# Mutating an antibody Fv against an ABM domain-containing protein

Our target is an ABM domain-containing protein from Chloroflexota.

Target sequence: MAIRLIVHLQALPGKQEEMVDAYRKRVKEVRSEPGCIDFRAFQDIENPDQIVLIEGWESQESLTVHGSVPKDPSATDPQSLRTAVGHERYEYE

Starting Fv, with heavy and light chains each numbered sequentially: VH: QVQLQESGPGLVKPSETLSLTCTVSGGSINFHFWSWIRQPPGKGLEWIGYILYTGRTYYNPSLKSRVTISVDTAKNQFSLNLNSVTAADTAVYYCARHDFFEIDFYNYVPSLGVWGQGTPVTVSS VL: DIVMTQSPLSLPVTPGEPASMSCRSSQSLLRSDGNNYLDWYLQKPGQSPQLLIYLASKRFSGVSDRFSGSGSGTNFTLKISRVEAEDVGVYYCMQGYGLTYTFGPGTKVDIK

Here is the predicted structure of the unmutated complex.
Amino acid sequence: MAIRLIVHLQALPGKQEEMVDAYRKRVKEVRSEPGCIDFRAFQDIENPDQIVLIEGWESQESLTVHGSVPKDPSATDPQSLRTAVGHERYEYE
Amino acid sequence: QVQLQESGPGLVKPSETLSLTCTVSGGSINFHFWSWIRQPPGKGLEWIGYILYTGRTYYNPSLKSRVTISVDTAKNQFSLNLNSVTAADTAVYYCARHDFFEIDFYNYVPSLGVWGQGTPVTVSS
Amino acid sequence: DIVMTQSPLSLPVTPGEPASMSCRSSQSLLRSDGNNYLDWYLQKPGQSPQLLIYLASKRFSGVSDRFSGSGSGTNFTLKISRVEAEDVGVYYCMQGYGLTYTFGPGTKVDIK
């Protein structure tokens, strides 16, 4: 069962450009992960502080491992740039 | 049920390389993280390192210069090499699988949920 | 490097009574997600270690509700509400905050 995720992100005040730059790098890294079908980031035309991630994963197992990757404490904390304000999940064949 | 079994020589000479293999049965080696841990006689646990699904490895800084962890997906195994051993490396060696526990819809924490039975290794001339 | 300490190192217990032990880290294990990255493991005599508690307070599947974990930041506690004979062994805390893991020295629990 493949998984479609739609994740809604809101940049913290003054953090829009840094958030966008971070996701330019991140989308490339994630696409190379086993079981990633696609990982794309879209900026809202009417509200450029908002990014939508559209993700495709081959299985829950691949998504679970993706969410378990060790987080470097010295790296920029994503929550210092943005918050997740909503998400949608769909399962499909 | 997933089971882990360590194997390798129980006796290794000083200055040589300790090589151990962990065989995974009842489950796949793919899409998990895999650790080696050791315990010297009468002492506590010491984490050695782990390998991620991407092939990325992380090692205990005190052992990093001597340790290599690798995976063989075709054999459903992962291995430990520890170079230039001394008597201080005498221990029971454990392999373990990281289980993943949900924090939220997107994030998980790895913790050592499945352990092998351990294999004693003595470093002696 | 995160240094982990545990107290007491030896804990004699009486069956039916509560028991408590502590784990301390040299730096905070609390991340911005609000979670403390601290595990507890039990190694019974002659056995491999087993996971009891993850994220400081969450019980692993099949672990008795007699075990509870608490604490935040640098100070953590594992409690056994009513000690049973099968609880004998060495209890290790482990930090999972960084990219590498560190075990504490262990608390040895024995029946008095």
């Amino acid at each position: 069962m493949a998984i479609r995720l739609i994740v809604h992100l809101q940049a913290l005040p003054g953090k829009q450009e840094e958030m966008v730059d971070a996701y330019r790098k991140r989308v490339k890294e994630v696409r190379s992960e086993p079981g990633c079908i696609d990982f794309r980031a879209f900026q809202d035309i009417e509200n450029p502080d908002q990014i939508v991630l559209i993700e495709g994963w081959e299985s829950q197992e691949s998504l679970t491992v993706h969410g378990s990757v060790p987080k470097d404490p010295s790296a920029t904390d994503p929550q210092s740039l943005r918050t997740a304000v909503g998400h949608e999940r769909y399962e499909y064949e | 049920q997933v089971q882990l079994q360590e194997s390798g020589p129980g006796l290794v000479k000083p200055s040589e390389t300790l090589s151990l293999t962990c065989t995974v049965s009842g489950g796949s080696i793919n899409f998990h993280f895999w650790s080696w841990i050791r315990q010297p006689p009468g002492k506590g646990l010491e984490w050695i390192g782990y390998i991620l699904y991407t092939g990325r490895t992380y090692y205990n800084p005190s052992l990093k210069s001597r340790v290599t962890i690798s995976v063989d997906t075709a054999k459903n195994q992962f291995s430990l090499n520890l170079n230039s051993v001394t008597a201080a490396d005498t221990a029971v060696y454990y392999c373990a699988r990281h289980d993943f526990f949900e924090i939220d819809f997107y994030n998980y924490v790895p913790s050592l949920g499945v352990w092998g039975q351990g294999t004693p290794v003595t470093v002696s001339s | 490097d995160i240094v982990m300490t545990q107290s007491p190192l030896s804990l004699p217990v009486t069956p039916g009574e509560p028991a408590s032990m502590s784990c301390r880290s040299s730096q905070s294990l609390l991340r911005s997600d609000g979670n403390n990255y601290l595990d507890w493991y039990l190694q019974k005599p002659g056995q491999s270690p087993q996971l009891l508690i993850y994220l400081a307070s969450k019980r692993f599947s099949g672990v008795s509700d007699r075990f509870s974990g608490s604490g935040s930041g640098t100070n953590f506690t594992l409690k056994i509400s009513r000690v049973e004979a099968e609880d004998v062994g060495v209890y290790y805390c482990m930090q999972g905050y960084g990219l590498t893991y560190t075990f504490g020295p262990g608390t040895k629990v024995d029946i008095k």

Every structure and binding outcome you will meet here is computed, and none has been measured.

## 1. Heavy p.Phe105Met

We begin in CDR-H3, where heavy Phe105 rests against target Val7 and His87, and we substitute methionine. The result is a poorer predicted binder.

Methionine touches target His87 and Arg89 but leaves Val7. Next door, heavy Tyr106 loses its hydrogen bonds to target Glu55 and His66. The rigid ring may therefore help position its neighbour.

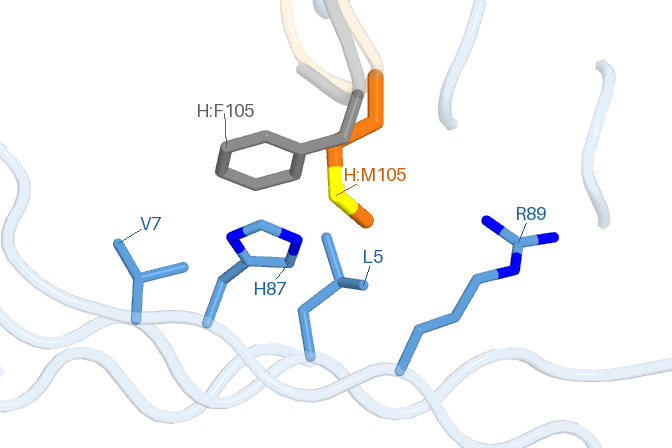
Heavy p.Phe105Met, with the old side chain gray, the new one orange, and target Leu5, Val7, His87 and Arg89 blue. Here and below, any dashes link polar atoms that lie close in one sampled model; the text follows the consensus of the predictions, so the two can differ.

## 2. Heavy p.His32Arg

Heavy His32, in CDR-H1, has no stable contact with the target. Suppose it becomes arginine. This mutation is expected to help, and it joins the running best.

The arginine only grazes target Val65. Its positive charge might suit nearby target Glu61, but the contacts do not establish that.

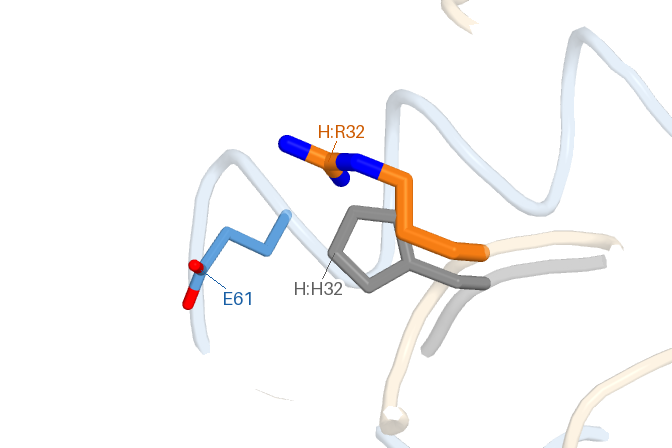
Heavy p.His32Arg beside target Glu61.

## 3. Heavy p.Phe105Val, heavy p.Tyr108Asp and light p.Tyr97Phe

Now valine replaces heavy Phe105, against target Val7 and His87. Aspartate replaces heavy Tyr108, which lies along target Thr64, Gly67 and Ser68 and shares a backbone hydrogen bond with Gly67. In CDR-L3, phenylalanine replaces light Tyr97, against target Pro73. Together they make a far poorer predicted binder.

The complex cannot be modelled reliably, so we have no new contacts to read. Removing two CDR-H3 rings while adding a charge is a plausible cause, though we cannot single out a mutation.

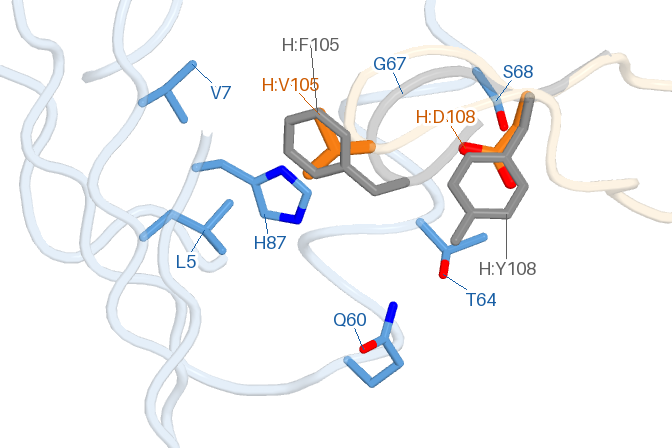
Heavy p.Tyr108Asp and p.Phe105Val among target residues including Val7, Thr64, Gly67, Ser68 and His87.

## 4. Heavy p.Arg56Lys

In CDR-H2, heavy Arg56 makes no lasting target contact, and lysine preserves its charge. We get a better predicted binder, which we carry forward.

Lysine makes no lasting contact either, so the contacts leave this gain unexplained.

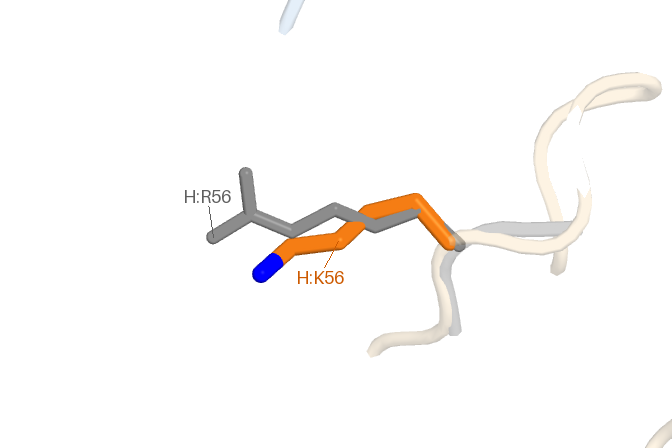
Heavy p.Arg56Lys, with no target residue near enough to draw.

## 5. Heavy p.Glu102Pro and light p.Gly34Arg

This round puts proline at heavy Glu102 in CDR-H3 and arginine at light Gly34 in CDR-L1. Neither original residue consistently touches the target. The pair is expected to help, and both enter the running best.

The replacements also stay off the target. Proline might stiffen its loop, or the more positive net charge might matter, but we cannot divide the credit.

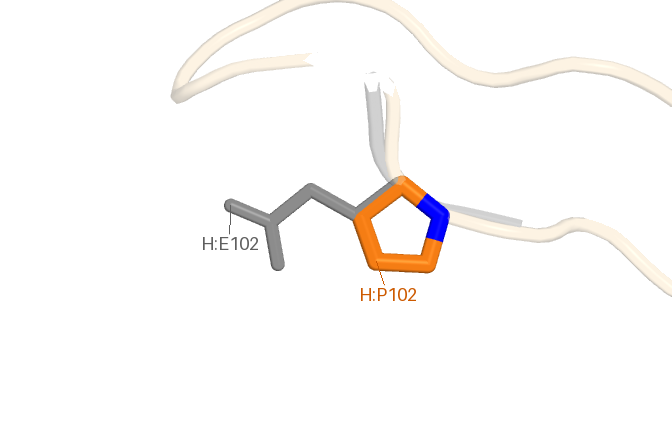
Heavy p.Glu102Pro, with no target residue within drawing range.

## 6. Heavy p.Phe105Leu

Back to heavy Phe105, which in the running best leans on target His87. What about leucine? It is expected to hurt, so phenylalanine stays.

Leucine still meets target His87, as heavy Tyr106 now does, and heavy Arg32 gains a salt bridge to target Glu61. Yet heavy Tyr106 again gives up its bonds to target Glu55 and His66. Apparently, being hydrophobic is not enough here.

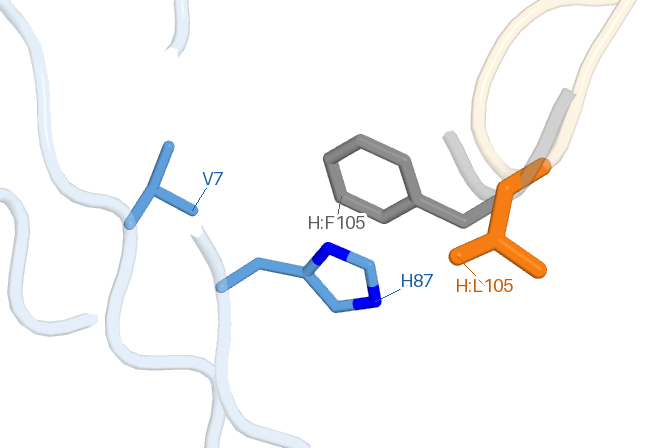
Heavy p.Phe105Leu with target Val7 and His87.

## 7. Heavy p.Ser111Glu

Next, glutamate replaces heavy Ser111, a CDR-H3 residue with no persistent target contact. Predicted binding is essentially unchanged, and we keep serine.

Glutamate finds no partner on the target either, which may be why its charge is tolerated.

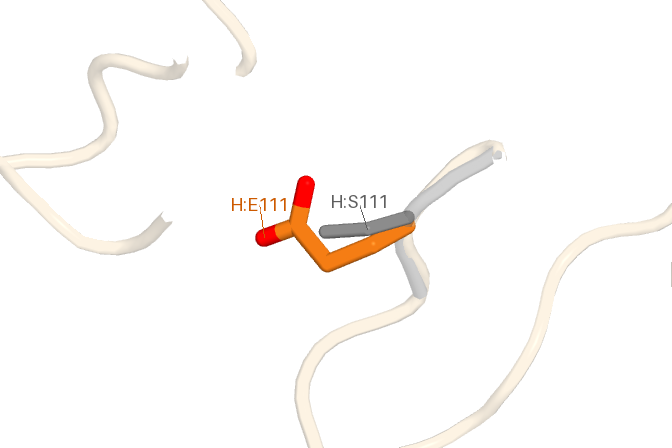
Heavy p.Ser111Glu, with the target too distant to be drawn.

## 8. Light p.Leu99Tyr

Over in CDR-L3, light Leu99 nestles against the target loop at Pro70, Lys71 and Asp72. We make it tyrosine. That gives a poorer predicted binder.

Notice that tyrosine retains those contacts, reaches target Pro73 and hydrogen-bonds to the backbone of target Asp72. Its bulk may carry a cost, but the contacts themselves do not account for the decline.

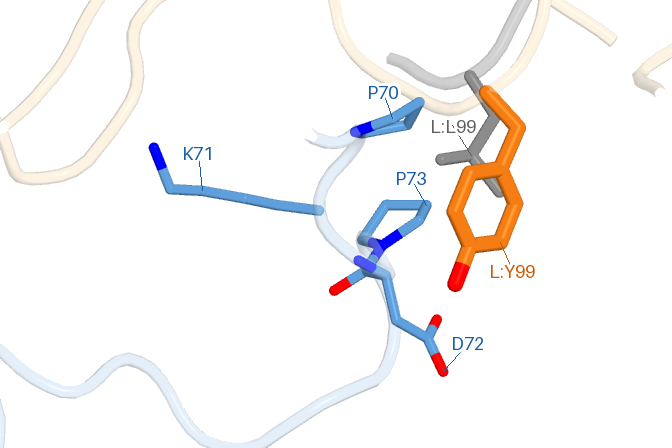
Light p.Leu99Tyr along target Pro70, Lys71, Asp72 and Pro73.

## 9. Heavy p.Phe31Ile

Heavy Phe31, in CDR-H1, spans Glu61, Ser62 and Val65 on a target helix. Here it becomes isoleucine, a mutation that is expected to hurt.

Only the contact with target Glu61 survives. The shorter, branched side chain probably cannot cover the helix face as a flat ring does.

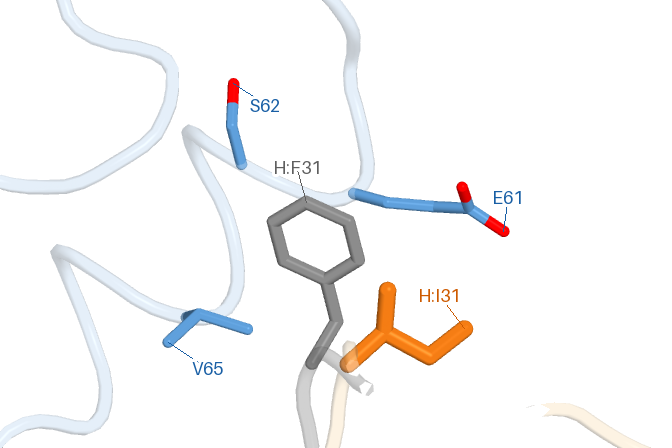
Heavy p.Phe31Ile with target Glu61, Ser62 and Val65.

## 10. Heavy p.Asn107Gln

Heavy Asn107, in CDR-H3, just brushes target Gly67 and Lys71. Glutamine offers the same amide on a longer arm. This variant is a poorer predicted binder.

It does form a hydrogen bond to target Lys71. Perhaps that bond fails to repay the cost of shedding water and immobilizing flexible side chains.

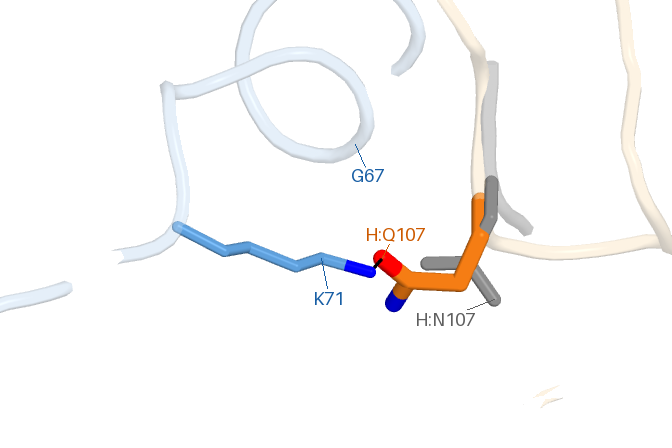
Heavy p.Asn107Gln near target Gly67 and Lys71.

## 11. Heavy p.Tyr108Leu and light p.Ser32His

Leucine now replaces heavy Tyr108, which covers target Thr64, Gly67 and Ser68. Histidine replaces light Ser32, the CDR-L1 residue hydrogen-bonded to target Asp77. The combination is expected to hurt.

Leucine preserves the backbone bond to target Gly67 but loses Ser68. Histidine touches target Asp77 and Ser80 without the hydrogen bond. Either loss could be responsible.

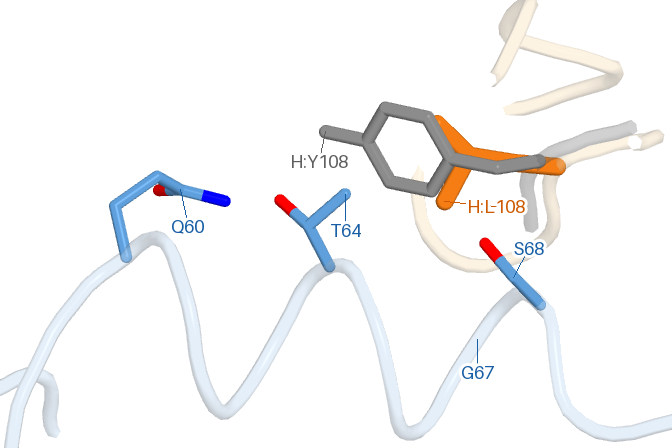
Heavy p.Tyr108Leu with target Gln60, Thr64, Gly67 and Ser68.

## 12. Heavy p.Tyr53Leu, heavy p.Tyr106Leu and light p.Tyr97Leu

Three tyrosines become leucines. Heavy Tyr53, in CDR-H2, sits on target Pro34, and light Tyr97 on target Pro73. Heavy Tyr106 contacts target Leu5 and hydrogen-bonds to Glu55 and His66. Out comes a poorer predicted binder.

The contacts with those prolines disappear, and heavy Leu106 merely skims target Leu5, Leu63 and Gly67. Leucine lacks tyrosine's reach and hydroxyl, which likely matters, though we cannot say where it matters most.

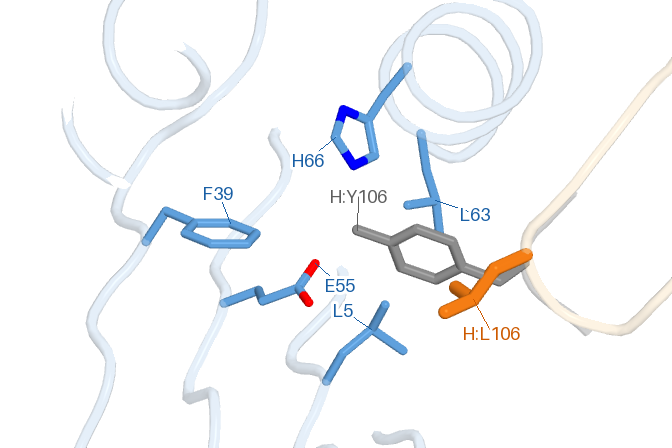
Heavy p.Tyr106Leu among target Leu5, Phe39, Glu55, Leu63 and His66.

## 13. Heavy p.Phe105Ser and light p.Leu30Arg

Serine takes the place of heavy Phe105, against target His87, and arginine that of light Leu30, a CDR-L1 residue without a regular target contact. The pair is expected to hurt badly.

Neither newcomer engages the target. Heavy Tyr106 abandons target Glu55 and His66 and hydrogen-bonds to His87 instead. That suggests the missing ring is responsible, although this round alone cannot separate the mutations.

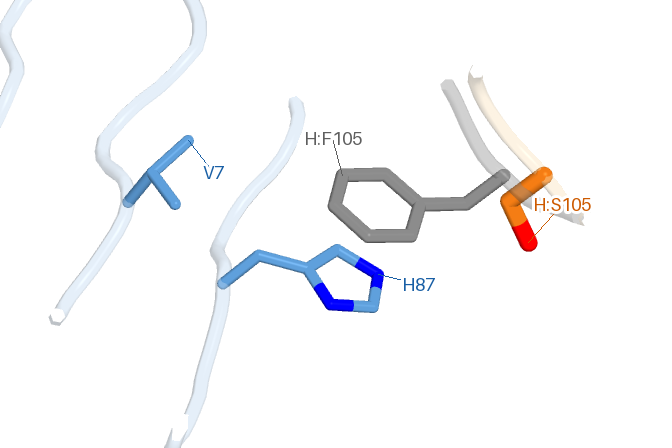
Heavy p.Phe105Ser with target Val7 and His87.

## 14. Heavy p.Phe33Tyr

Heavy Phe33, in CDR-H1, presses against target Ser68 and Pro70. Tyrosine adds just a hydroxyl. We find a poorer predicted binder.

Yet tyrosine hydrogen-bonds to the target backbone at Val65, Ser68 and Val69, and heavy Tyr108 gains a bond to target Gln60. Burying the hydroxyl may cost more than those bonds return, but that is conjecture.

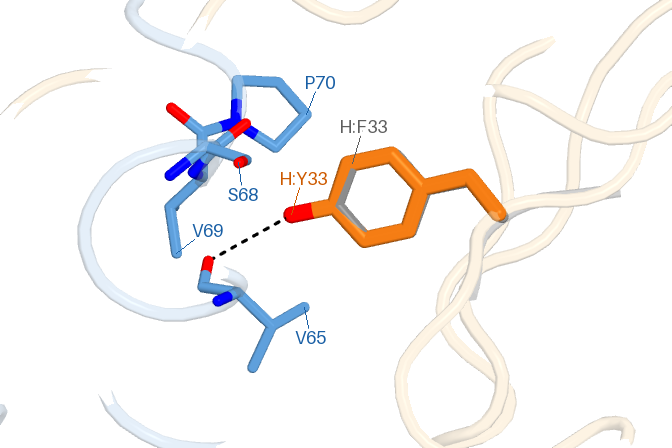
Heavy p.Phe33Tyr beside target Val65, Ser68, Val69 and Pro70.

## 15. Heavy p.Phe31Asn, p.Phe33Met and p.Phe105Gln

Consider three heavy-chain rings at once: Phe31 on target Glu61, Ser62 and Val65; Phe33 on target Ser68 and Pro70; and Phe105 on target His87. They become asparagine, methionine and glutamine, respectively. The design is a much poorer predicted binder.

Asparagine retains only target Glu61, methionine only Pro70, and glutamine hydrogen-bonds to His87. Among other shifts, heavy Tyr106 trades target Glu55 for His87, and heavy Tyr58 leaves target Pro70. The combined loss of aromatic surface is a likely cause.

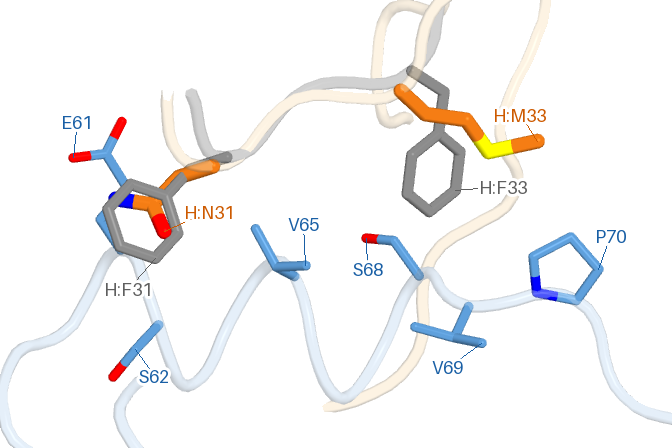
Heavy p.Phe31Asn and p.Phe33Met with target Glu61, Ser62, Val65, Ser68, Val69 and Pro70.

## 16. Heavy p.Phe105Ser

Now serine alone replaces heavy Phe105, the partner of target His87. By itself, this mutation is expected to hurt severely.

Serine makes no sustained contact, and heavy Tyr106 again switches from target Glu55 and His66 to His87. So a large loss like that in round 13 does not require the light-chain mutation. The ring plausibly acts as a brace for the tyrosine.

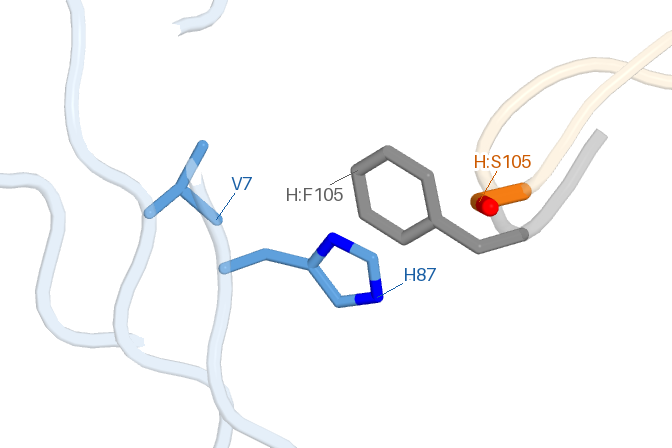
Heavy p.Phe105Ser near target Val7 and His87.

## 17. Heavy p.Tyr53Asn, light p.Gly96Asn and light p.Thr100Glu

Heavy Tyr53, resting on target Pro34, becomes asparagine. In CDR-L3, light Gly96 becomes asparagine and light Thr100 glutamate; neither starts with a stable target contact. This is a better predicted binder, and it becomes the running best.

Heavy Asn53 meets target Val65, heavy Phe31 picks up target Pro34, and heavy Tyr58 lets go of target Pro70. The new light-chain residues remain out of contact. Repacking or a change in loop shape could explain the gain, so the credit stays with the group.

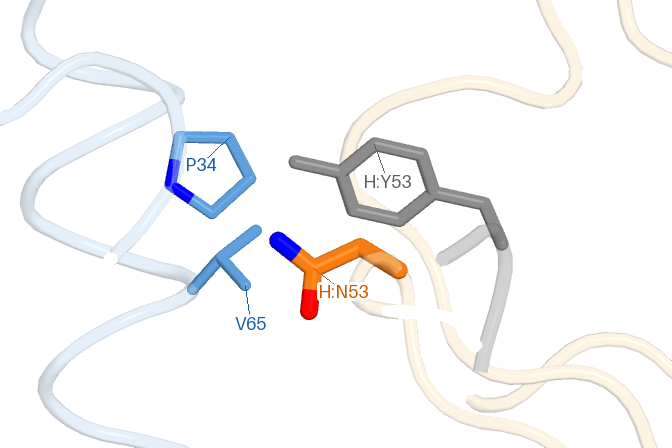
Heavy p.Tyr53Asn with target Pro34 and Val65.

## What the predictions favor

Round 17 gives our overall best, a far better predicted binder than the start, with a confidently modelled interface. It carries heavy p.His32Arg, p.Tyr53Asn, p.Arg56Lys and p.Glu102Pro, with light p.Gly34Arg, p.Gly96Asn and p.Thr100Glu.

Final sequence: VH: QVQLQESGPGLVKPSETLSLTCTVSGGSINFRFWSWIRQPPGKGLEWIGYILNTGKTYYNPSLKSRVTISVDTAKNQFSLNLNSVTAADTAVYYCARHDFFPIDFYNYVPSLGVWGQGTPVTVSS VL: DIVMTQSPLSLPVTPGEPASMSCRSSQSLLRSDRNNYLDWYLQKPGQSPQLLIYLASKRFSGVSDRFSGSGSGTNFTLKISRVEAEDVGVYYCMQNYGLEYTFGPGTKVDIK

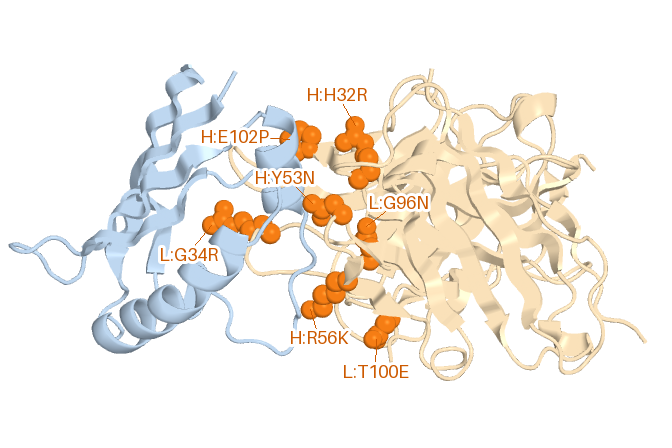
The final complex, with the target pale blue, the binder pale orange, and side chains that differ from the start as orange spheres.

So what does this target want? In CDR-H3, the predictions favor heavy Phe105 against target Val7 and His87, beside heavy Tyr106 bonded to target Glu55 and His66. In CDR-H1, they favor plain aromatic rings: heavy Phe31 across the target helix, and heavy Phe33 by target Ser68 and Pro70.

Along the target's Gly67 to Pro73 stretch, heavy Asn107 and light Leu99 are preferred over the larger residues tried. Heavy Tyr108 on the helix, light Tyr97 on target Pro73 and the hydroxyl of light Ser32 at target Asp77 also look worth keeping, although, like heavy Tyr106, they change only in combinations.

The predicted gains come from mutations at the rim of the interface or outside it, so look there for room to improve. Avoid stripping out the central rings, especially heavy Phe105, and do not assume that an extra hydrogen bond means stronger predicted binding.